Designing a minibinder against an RpiR family transcriptional regulator

The target is a transcriptional regulator of the RpiR family. Its binding site spans helices, loops and a stretch of strand, and offers nonpolar side chains, exposed backbone and several arginines. The binder is a helical miniprotein of 92 residues.

Target sequence: MSAPNLIPHIRSALASLRPAERKVADMVLNDVDFAMRASITELAQRADVSEPSVTRFCRAIGAHGLRDFKMQLAQSVAGGLPYSSAAIARDDDVQTLMDKVGEAAVEGITHARGALDPAVVESAIAALASARRVFFFGVGSGSGLVAQDAALRLLRLDIAASAFTDAHLQRLYAGMMEPGDVAFGISHSGRSVEVNESIQIAKERGATTIALTNVGSRLAWLADIALLLRVPSPVDPNTPGVSRLVHLCIMDALAIGVALKAGPKTLEKMRHAKARLSSHEPQTGD

Starting binder sequence: SILNKVNHMAAFVRMTLEGLVDLKELAAETKRVREELAKNPNNLEIQERLKKEAKAKFIEIMERAIEKFKDLEGVKEYIEQQFKEFKEMTSQ

In silico complex, binder last:
Amino acid sequence: MSAPNLIPHIRSALASLRPAERKVADMVLNDVDFAMRASITELAQRADVSEPSVTRFCRAIGAHGLRDFKMQLAQSVAGGLPYSSAAIARDDDVQTLMDKVGEAAVEGITHARGALDPAVVESAIAALASARRVFFFGVGSGSGLVAQDAALRLLRLDIAASAFTDAHLQRLYAGMMEPGDVAFGISHSGRSVEVNESIQIAKERGATTIALTNVGSRLAWLADIALLLRVPSPVDPNTPGVSRLVHLCIMDALAIGVALKAGPKTLEKMRHAKARLSSHEPQTGD
Amino acid sequence: SILNKVNHMAAFVRMTLEGLVDLKELAAETKRVREELAKNPNNLEIQERLKKEAKAKFIEIMERAIEKFKDLEGVKEYIEQQFKEFKEMTSQ
């Protein structure tokens, strides 16, 4: 996927642009709607540059010409992709590295807060809170990590939860599910055949299915409750990967929501268990 | 389940075409489907009809956006790309 959010990219490129190209960039950043709709002649006139300068600007920021630039701009304006995952340059110092990585995470989490439908989040919380047991399915170092973290967070709330990161085990245990169980698929792209197949199996077994994934995916279409995002998937190792951070933040919110629904019996169990930990060593926030 | 599919279709249009389509029209169709399903929660024939109607309405919204932006080269292509993905997603 080669079409990241163009607006932050343009902003980060300003210092490297030639003067005429920078005039175009400034004009675009000042009025994105105009830039998206304007002809090359109108763009050149507004920016006070030649038409070839507009074309050079498009190429300088990675577009194959004005048509490609406008396609990418429309993608950036349309909801779901307002944040930047600016690539780390080889000559960035450590402070710049930290700033870029931190900003990417903040922007990704901010996007997720705006993208999630509160009613769907509430439905996911309710399903998790009332589940007989929850199986989390995720593969790879990102979604698998999120699945394992989510299971542990629910176990703290006295909810029977397990994570399966191996494709064979996912299908096996999905096939053992029954009504009252919840199957929770985690896949950034929603294209993991293994997760999708396991969610489909769980659904056929009568489990309630939840997905945390990008909109438009097969996984999102399959699940009963879809927590939908539109997060880009960078393949460049120099671009911060944000999806697992966003997913962890969402899982934390779900677990807190489940805790708020906890009855007195569950809260008493948690209080009692924490008391045992305090008698042996100080709590550090776990 | 049919409400989740209609919500997904609406979310797709919103997230990929915000700024290019009328979001009020999108939300109104989702609300209509929700209200109709509440009246007939277990009627499979009504559920399938509502899903087909919502899909047709969302297609109409996207087709109007394609026509509206037909002279805006990159924008039209972007909308057409999303329309193709919408059809693939909903055709199963």
């Amino acid at each position: 996927m080669s079409a990241p959010n163009l607006i932050p990219h343009i902003r980060s490129a300003l210092a490297s642009l030639r003067p005429a190209e920078r005039k175009v960039a400034d004009m675009v950043l000042n009025d994105v709607d105009f830039a998206m709709r304007a002809s090359i002649t109108e763009l050149a006139q507004r920016a006070d540059v030649s038409e070839p300068s507009v074309t050079r600007f498009c190429r300088a920021i990675g577009a194959h010409g004005l048509r490609d630039f406008k396609m990418q701009l429309a993608q950036s304006v349309a909801g779901g992709l307002p944040y930047s995952s600016a690539a780390i340059a080889r000559d960035d110092d450590v402070q710049t590295l930290m700033d870029k990585v931190g900003e990417a995470a903040v922007e990704g989490i901010t996007h997720a807060r705006g993208a999630l439908d509160p009613a769907v989040v509430e439905s996911a919380i309710a399903a998790l809170a009332s589940a007989r047991r929850v199986f989390f399915f995720g593969v790879g170092s990102g979604s698998g990590l999120v699945a394992q973290d989510a299971a542990l967070r629910l176990l703290r709330l006295d909810i029977a939860a397990s994570a399966f990161t191996d494709a064979h085990l996912q299908r096996l245990y999905a096939g053992m599910m029954e009504p009252g169980d919840v199957a929770f698929g985690i896949s950034h792209s929603g294209r993991s055949v293994e997760v999708n197949e396991s969610i489909q199996i769980a659904k056929e077994r009568g489990a309630t299915t939840i997905a945390l994934t990008n909109v438009g995916s097969r996984l999102a279409w399959l699940a009963d409750i879809a927590l939908l995002l539109r997060v880009p998937s960078p393949v460049d190792p120099n671009t911060p990967g944000v999806s697992r951070l966003v997913h962890l933040c969402i899982m934390d919110a779900l677990a807190i929501g489940v805790a708020l629904k906890a009855g007195p019996k569950t809260l008493e169990k948690m209080r009692h268990a924490k008391a045992r930990l305090s008698s042996h060593e100080p709590q550090t926030g776990d | 389940s049919i409400l989740n599919k209609v919500n997904h279709m609406a979310a797709f249009v919103r997230m990929t075409l915000e700024g290019l389509v009328d979001l009020k029209e999108l939300a109104a169709e989702t609300k209509r489907v929700r209200e109709e399903l509440a009246k007939n929660p277990n009627n499979l024939e009504i559920q399938e009809r509502l899903k087909k109607e919502a899909k047709a309405k969302f297609i109409e919204i996207m087709e109007r956006a394609i026509e509206k932006f037909k002279d805006l080269e990159g924008v039209k292509e972007y909308i057409e790309q999303q329309f193709k993905e919408f059809k693939e997603m909903t055709s199963q």

At the start, binder helix 1 lies against target Val215, Gly216, Trp221 and Leu228, while helix 4 reaches target Met36 and the helix running from Arg67 to Gln75. All structures are computer models, and effects on binding are predicted by rating their interfaces, not measured. Each mutant is made from the best design so far and compared with it, and its edits are kept only if it ranks higher.

1. What does F12Y do in helix 1? The mutant ranks about the same. Binder Phe12 rests against target Val215 and Gly216, and tyrosine does likewise. The ring appears to make the contact, with no evident use for the added hydroxyl.

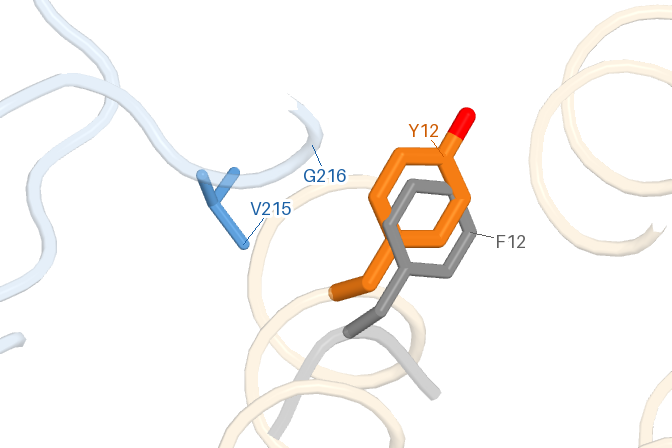
F12Y beside target Val215 and Gly216, with the old side chain in gray, the new one in orange and target residues in blue. Only one of the repeated predictions is pictured each time, with dashes for its possible hydrogen bonds; the text counts only contacts that most of the models share.

2. How does V75Y fare in helix 4? The calculation has no clear preference. The larger side chain keeps valine's contact with target Met36 and reaches target Val77, but binder Met15 loses its backbone hydrogen bond to target Gly79. The gain and loss may offset each other.

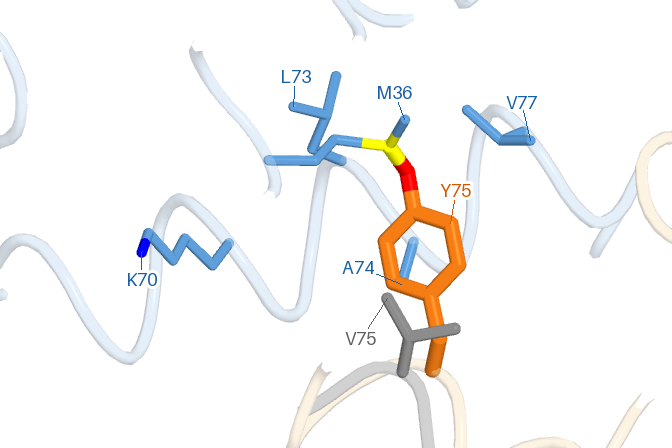
V75Y with target Met36, Lys70, Leu73, Ala74 and Val77.

3. What follows from A11G in helix 1? The mutant ranks lower. Binder Ala11 grazes target Val215 and Leu228, whereas glycine grazes only Val215. The bond from binder Met15 to target Gly79 also goes, as does the packing of binder Glu77 against target Arg67. Glycine's flexibility may loosen the helix.

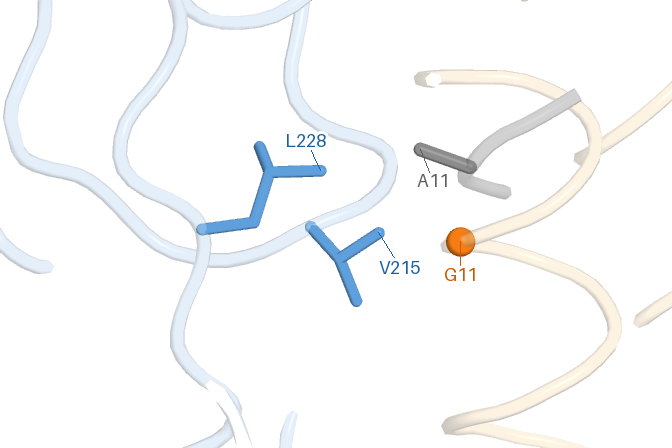
A11G with target Val215 and Leu228.

4. How does the calculation treat N4L/K5E, early in helix 1? It strongly disfavors the pair. Before the edits, binder Asn4 and Lys5 hydrogen bond to the backbone of target Asp224 and Trp221, respectively. Afterward, the binder cannot be placed reliably. Neither new side chain normally donates a hydrogen bond, which may explain the drop, but their effects cannot be separated.

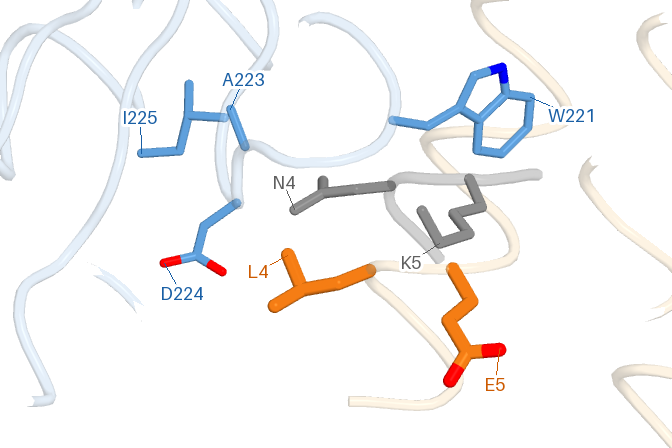
N4L/K5E with target Trp221, Ala223, Asp224 and Ile225.

5. What about L72S, in the loop before helix 4? This is a better predicted binder, and the edit is carried forward. Like leucine, binder Ser72 touches target Arg37, but it also hydrogen bonds to target Lys70 and the backbone of target Met36. A small polar group seems to suit these partners. Elsewhere, binder Asn4 and Glu18 gain hydrogen bonds to the target backbone, and binder Leu20 meets target Ala74.

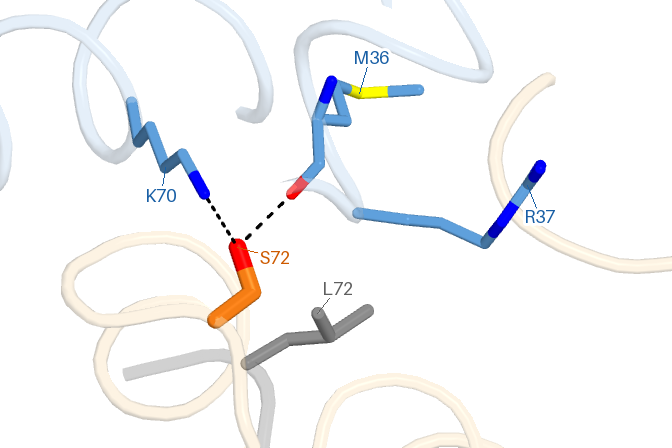
L72S with target Met36, Arg37 and Lys70.

6. Where does E73D/V75I, in helix 4, rank? It is about level with the best design so far. Binder Asp73 packs against target Arg67, which Glu73 only skims. Binder Ile75 keeps valine's contacts with target Met36 and Ala74 but not Lys70. The hydrogen bonds of binder Ser72 disappear too, so they may be dispensable or compensated here.

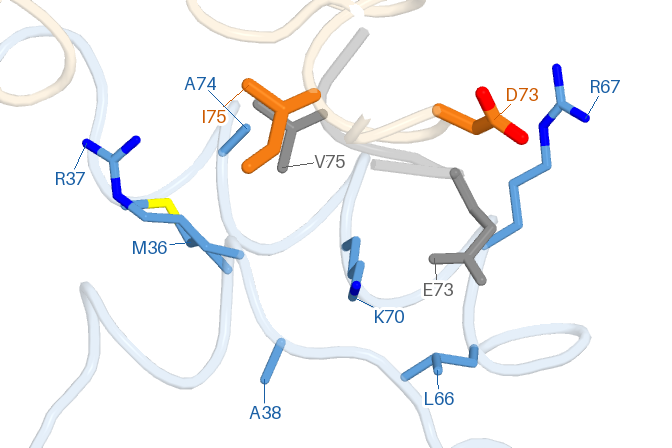
E73D/V75I with target residues including Met36, Arg67, Lys70 and Ala74.

7. What happens with F12Y/E73W? The mutant ranks far lower. Beforehand, binder Phe12 sits on target Val215 and Gly216, and binder Glu73 lies near target Arg67. The mutant gives no dependable arrangement to compare. Since F12Y alone changes little in the starting design, the bulky tryptophan is the likelier cause, though it is not tested alone.

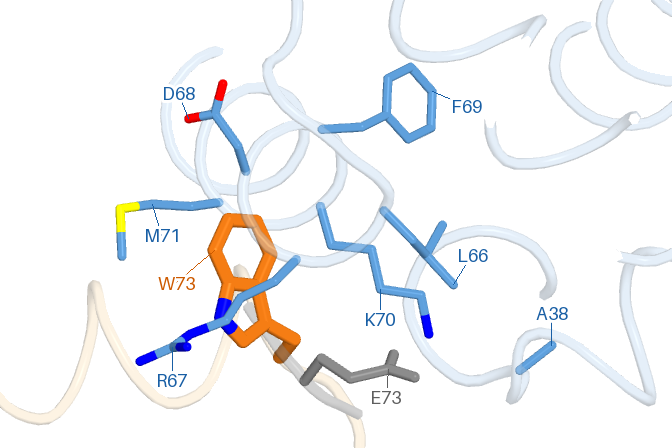
E73W laid onto the earlier design's pose, with target residues including Arg67, Lys70 and Met71.

8. How does E73I compare? The ranking hardly moves. Isoleucine lies against target Arg67 more fully than glutamate does, perhaps along the arginine's nonpolar stem. Binder position 73 therefore seems not to need a negative charge.

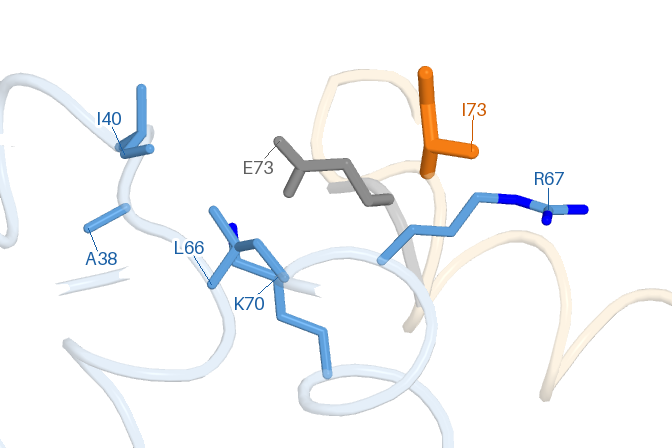
E73I with target Ala38, Ile40, Leu66, Arg67 and Lys70.

9. What is the effect of G74E in helix 4? It makes a poorer predicted binder. Binder Gly74 lightly brushes target Arg67, Lys70 and Met71. Glutamate packs against that arginine without forming a salt bridge, while binder Ser72 loses its bond to target Lys70, and binder Asn4 its bonds to target Ala220 and Ala226. Despite the positive charges nearby, the added bulk may nudge the binder out of place.

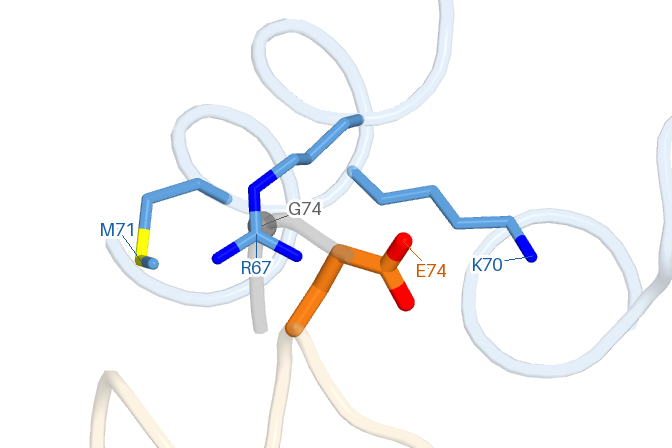
G74E with target Arg67, Lys70 and Met71.

10. How does M9H/V75T turn out? It is neither favored nor disfavored. Binder His9 has less contact with target Trp221 than methionine does, and binder Thr75 trades valine's packing for a hydrogen bond to the backbone of target Met36. Binder Asn7, His8 and Phe12 gain packing while Asn4 loses its hydrogen bonds, suggesting an even exchange.

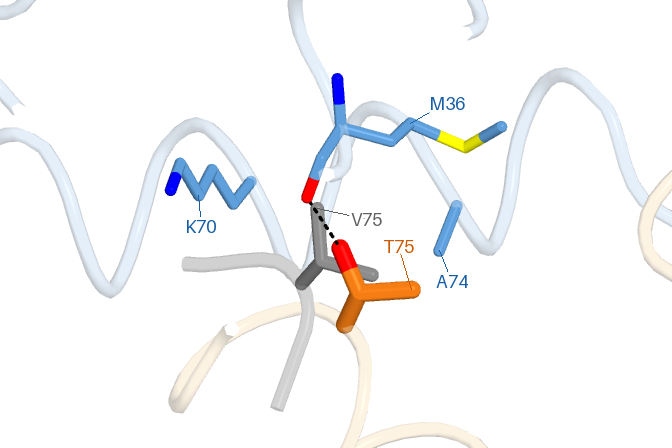
V75T with target Met36, Lys70 and Ala74.

11. What does N4P do near the start of helix 1? The mutant ranks much as before. Proline stays against target Asp224 but gives up asparagine's bonds to the backbone of target Ala220, Ala223 and Ala226. Those bonds appear optional, and a helix's first turn often tolerates proline. The drop with N4L/K5E thus probably involves more than losing asparagine.

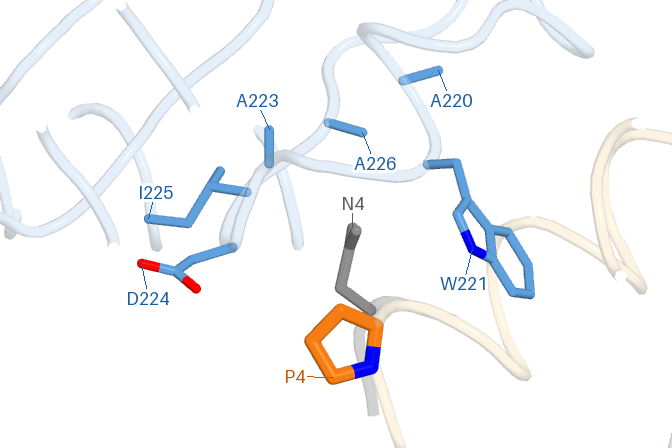
N4P with target residues including Ala220, Ala223, Asp224 and Ala226.

12. What comes of M9I/F69W, in helices 1 and 3? The calculation favors it, and both edits are kept. Binder Trp69 covers target Met36 and Arg37 as phenylalanine does, while binder Ile9 has less contact with target Trp221 than methionine. Binder Asn7 now meets target Val120, and binder Tyr78 meets target Met71, although binder Phe12 and Ser72 lose some contacts. The broader ring may fit its patch better, but neither edit is tested alone.

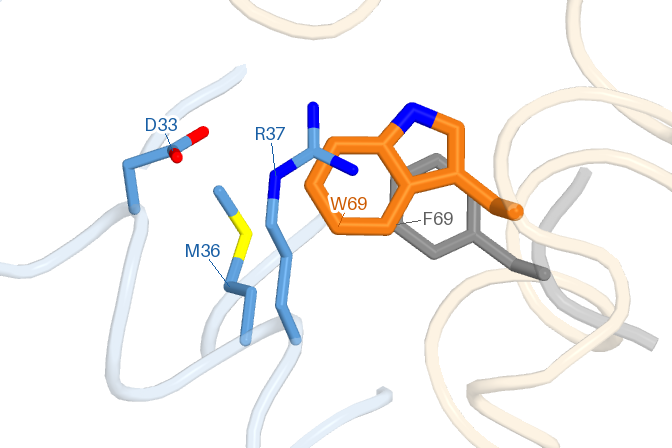
F69W with target Asp33, Met36 and Arg37.

13. How does M15S/Y78G fare? It is a far poorer predicted binder. Binder Met15 nestles among target Ala115, Val215, Leu228, Leu229 and Arg230. Binder Tyr78 lies across target Met71, Ala74, Gln75 and Ala78 and hydrogen bonds to target Arg230. With both side chains cut back, no trustworthy complex emerges. Lost nonpolar packing is a likely reason, though each edit's share is unknown.

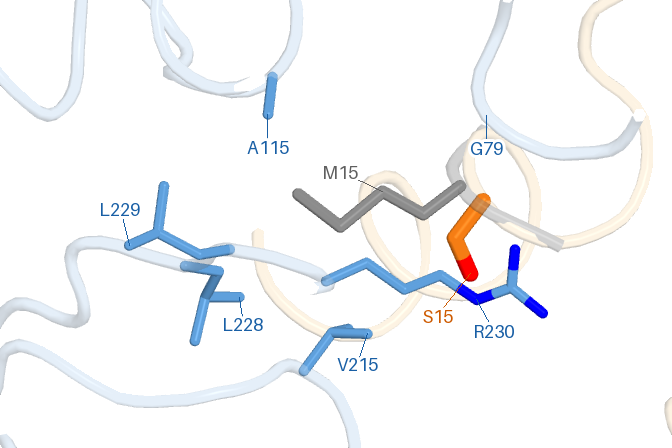
M15S laid onto the earlier design's pose, with target residues including Ala115, Val215, Leu228 and Arg230.

14. Where does R14S/E18D rank? It ranks lower than the best design so far. In helix 1, binder Arg14 hydrogen bonds to the backbone of target Ala115, whereas serine makes no lasting contact. In the following loop, binder residue 18 only skims the target as either acid. The packing gained by binder Asn7 and Tyr78 also goes, though binder Phe12 and Thr90 gain some. Arginine's reach may matter, but the pair does not isolate it.

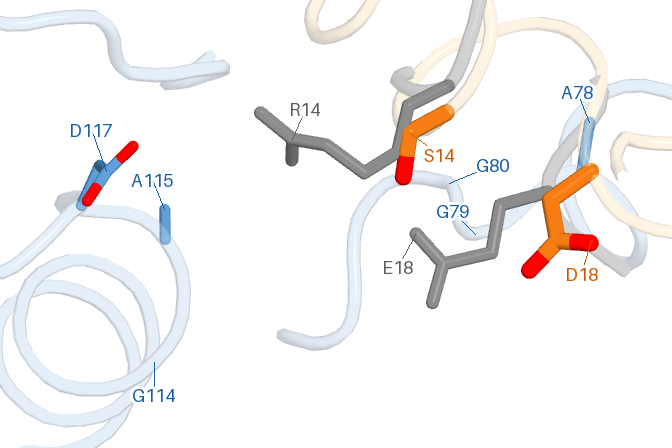
R14S/E18D with target residues including Ala78, Gly79, Ala115 and Asp117.

15. What does the calculation make of H8E/L44P? It disfavors the mutant. Binder His8 fits among target Val215, Gly216, Ala220, Trp221 and Leu228 and bonds to the Gly216 backbone. Glutamate loses contact with Val215 and Gly216 and bonds to the Trp221 backbone instead. Binder residue 44 stays off the interface, but proline could disturb helix 3, so either edit may be responsible.

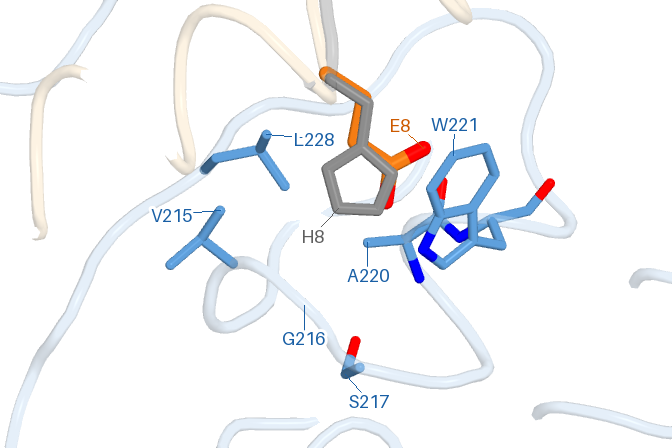
H8E with target residues including Val215, Gly216, Trp221 and Leu228.

16. What happens with L17R/Y78L? The mutant ranks far lower. Binder Leu17, at the end of helix 1, only grazes target Ala78, while binder Tyr78 packs broadly and bonds to target Arg230. The mutant's placement is too uncertain to show new contacts. Leucine lacks tyrosine's ring and hydroxyl, which may be the cause, though the new arginine could also interfere.

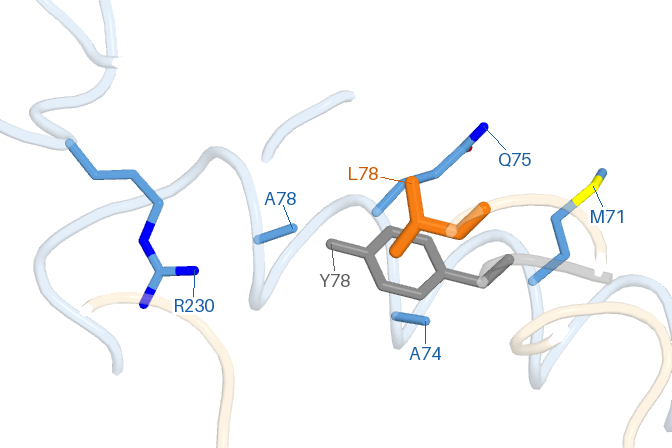
Y78L with target Met71, Ala74, Gln75, Ala78 and Arg230.

17. How does L26H/K51M, in helices 2 and 3, compare? It ranks higher, and both edits are kept. Binder residue 26 has no stable target contact before or after. Binder Lys51 has none either, but Met51 settles against target Trp221, and binder Phe86 gains contact with that ring and target Gly216. Binder Phe12 regains Gly216, while binder Asn7 leaves target Val120. Methionine's flexible, nonpolar chain suits an aromatic surface, making K51M the plausible contributor, although it is not isolated.

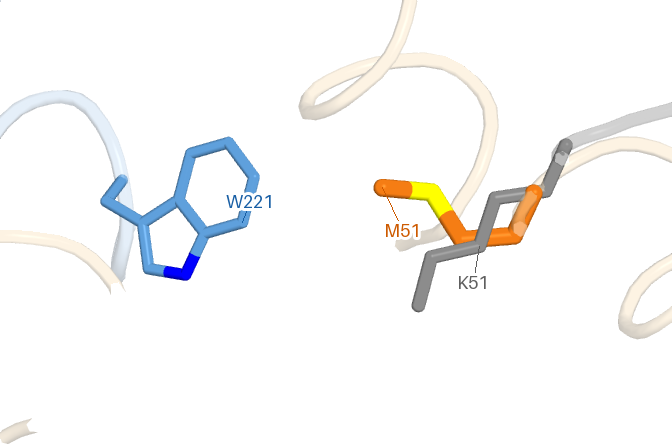
K51M with target Trp221.

The best design overall comes from mutant 17 and carries M9I/L26H/K51M/F69W/L72S. It ranks far higher than the start, and its interface is predicted with confidence.

Final binder sequence: SILNKVNHIAAFVRMTLEGLVDLKEHAAETKRVREELAKNPNNLEIQERLMKEAKAKFIEIMERAIEKWKDSEGVKEYIEQQFKEFKEMTSQ

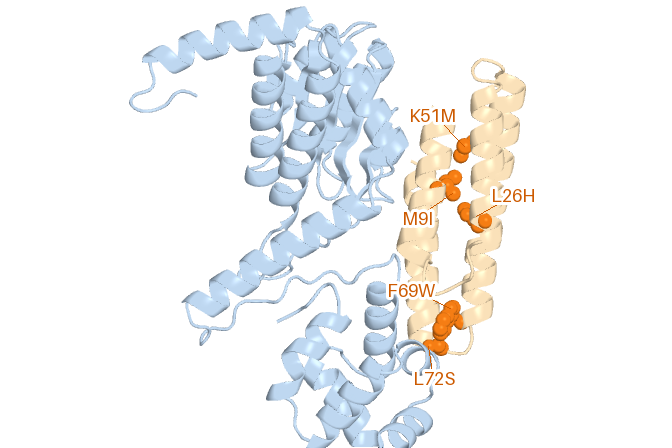
The whole final complex, with the target in pale blue, the binder in pale orange and side chains that differ from the start as orange spheres.

The predictions favor a binder that covers two largely nonpolar regions. Around target Val215, Trp221 and Leu228, the favored design has histidine at binder position 8, an aromatic ring at 12 and methionines at 15 and 51, with Arg14 reaching the backbone of target Ala115. Around target Met36 and Ala74, it has a large aromatic at binder position 69, a small polar residue at 72 and tyrosine at 78. Several of these preferences rest on paired edits, so they are less certain than the preference for serine over leucine at 72.

Binder positions 4, 9, 73 and 75 accept some variety, and an extra contact there does not ensure a higher rank. The predictions argue against glycine at 11 and glutamate at 74, and strongly against N4L/K5E, F12Y/E73W and both pairs that remove Tyr78. They favor keeping the packing of binder Met15 and Tyr78 intact while extending nonpolar contact around target Trp221.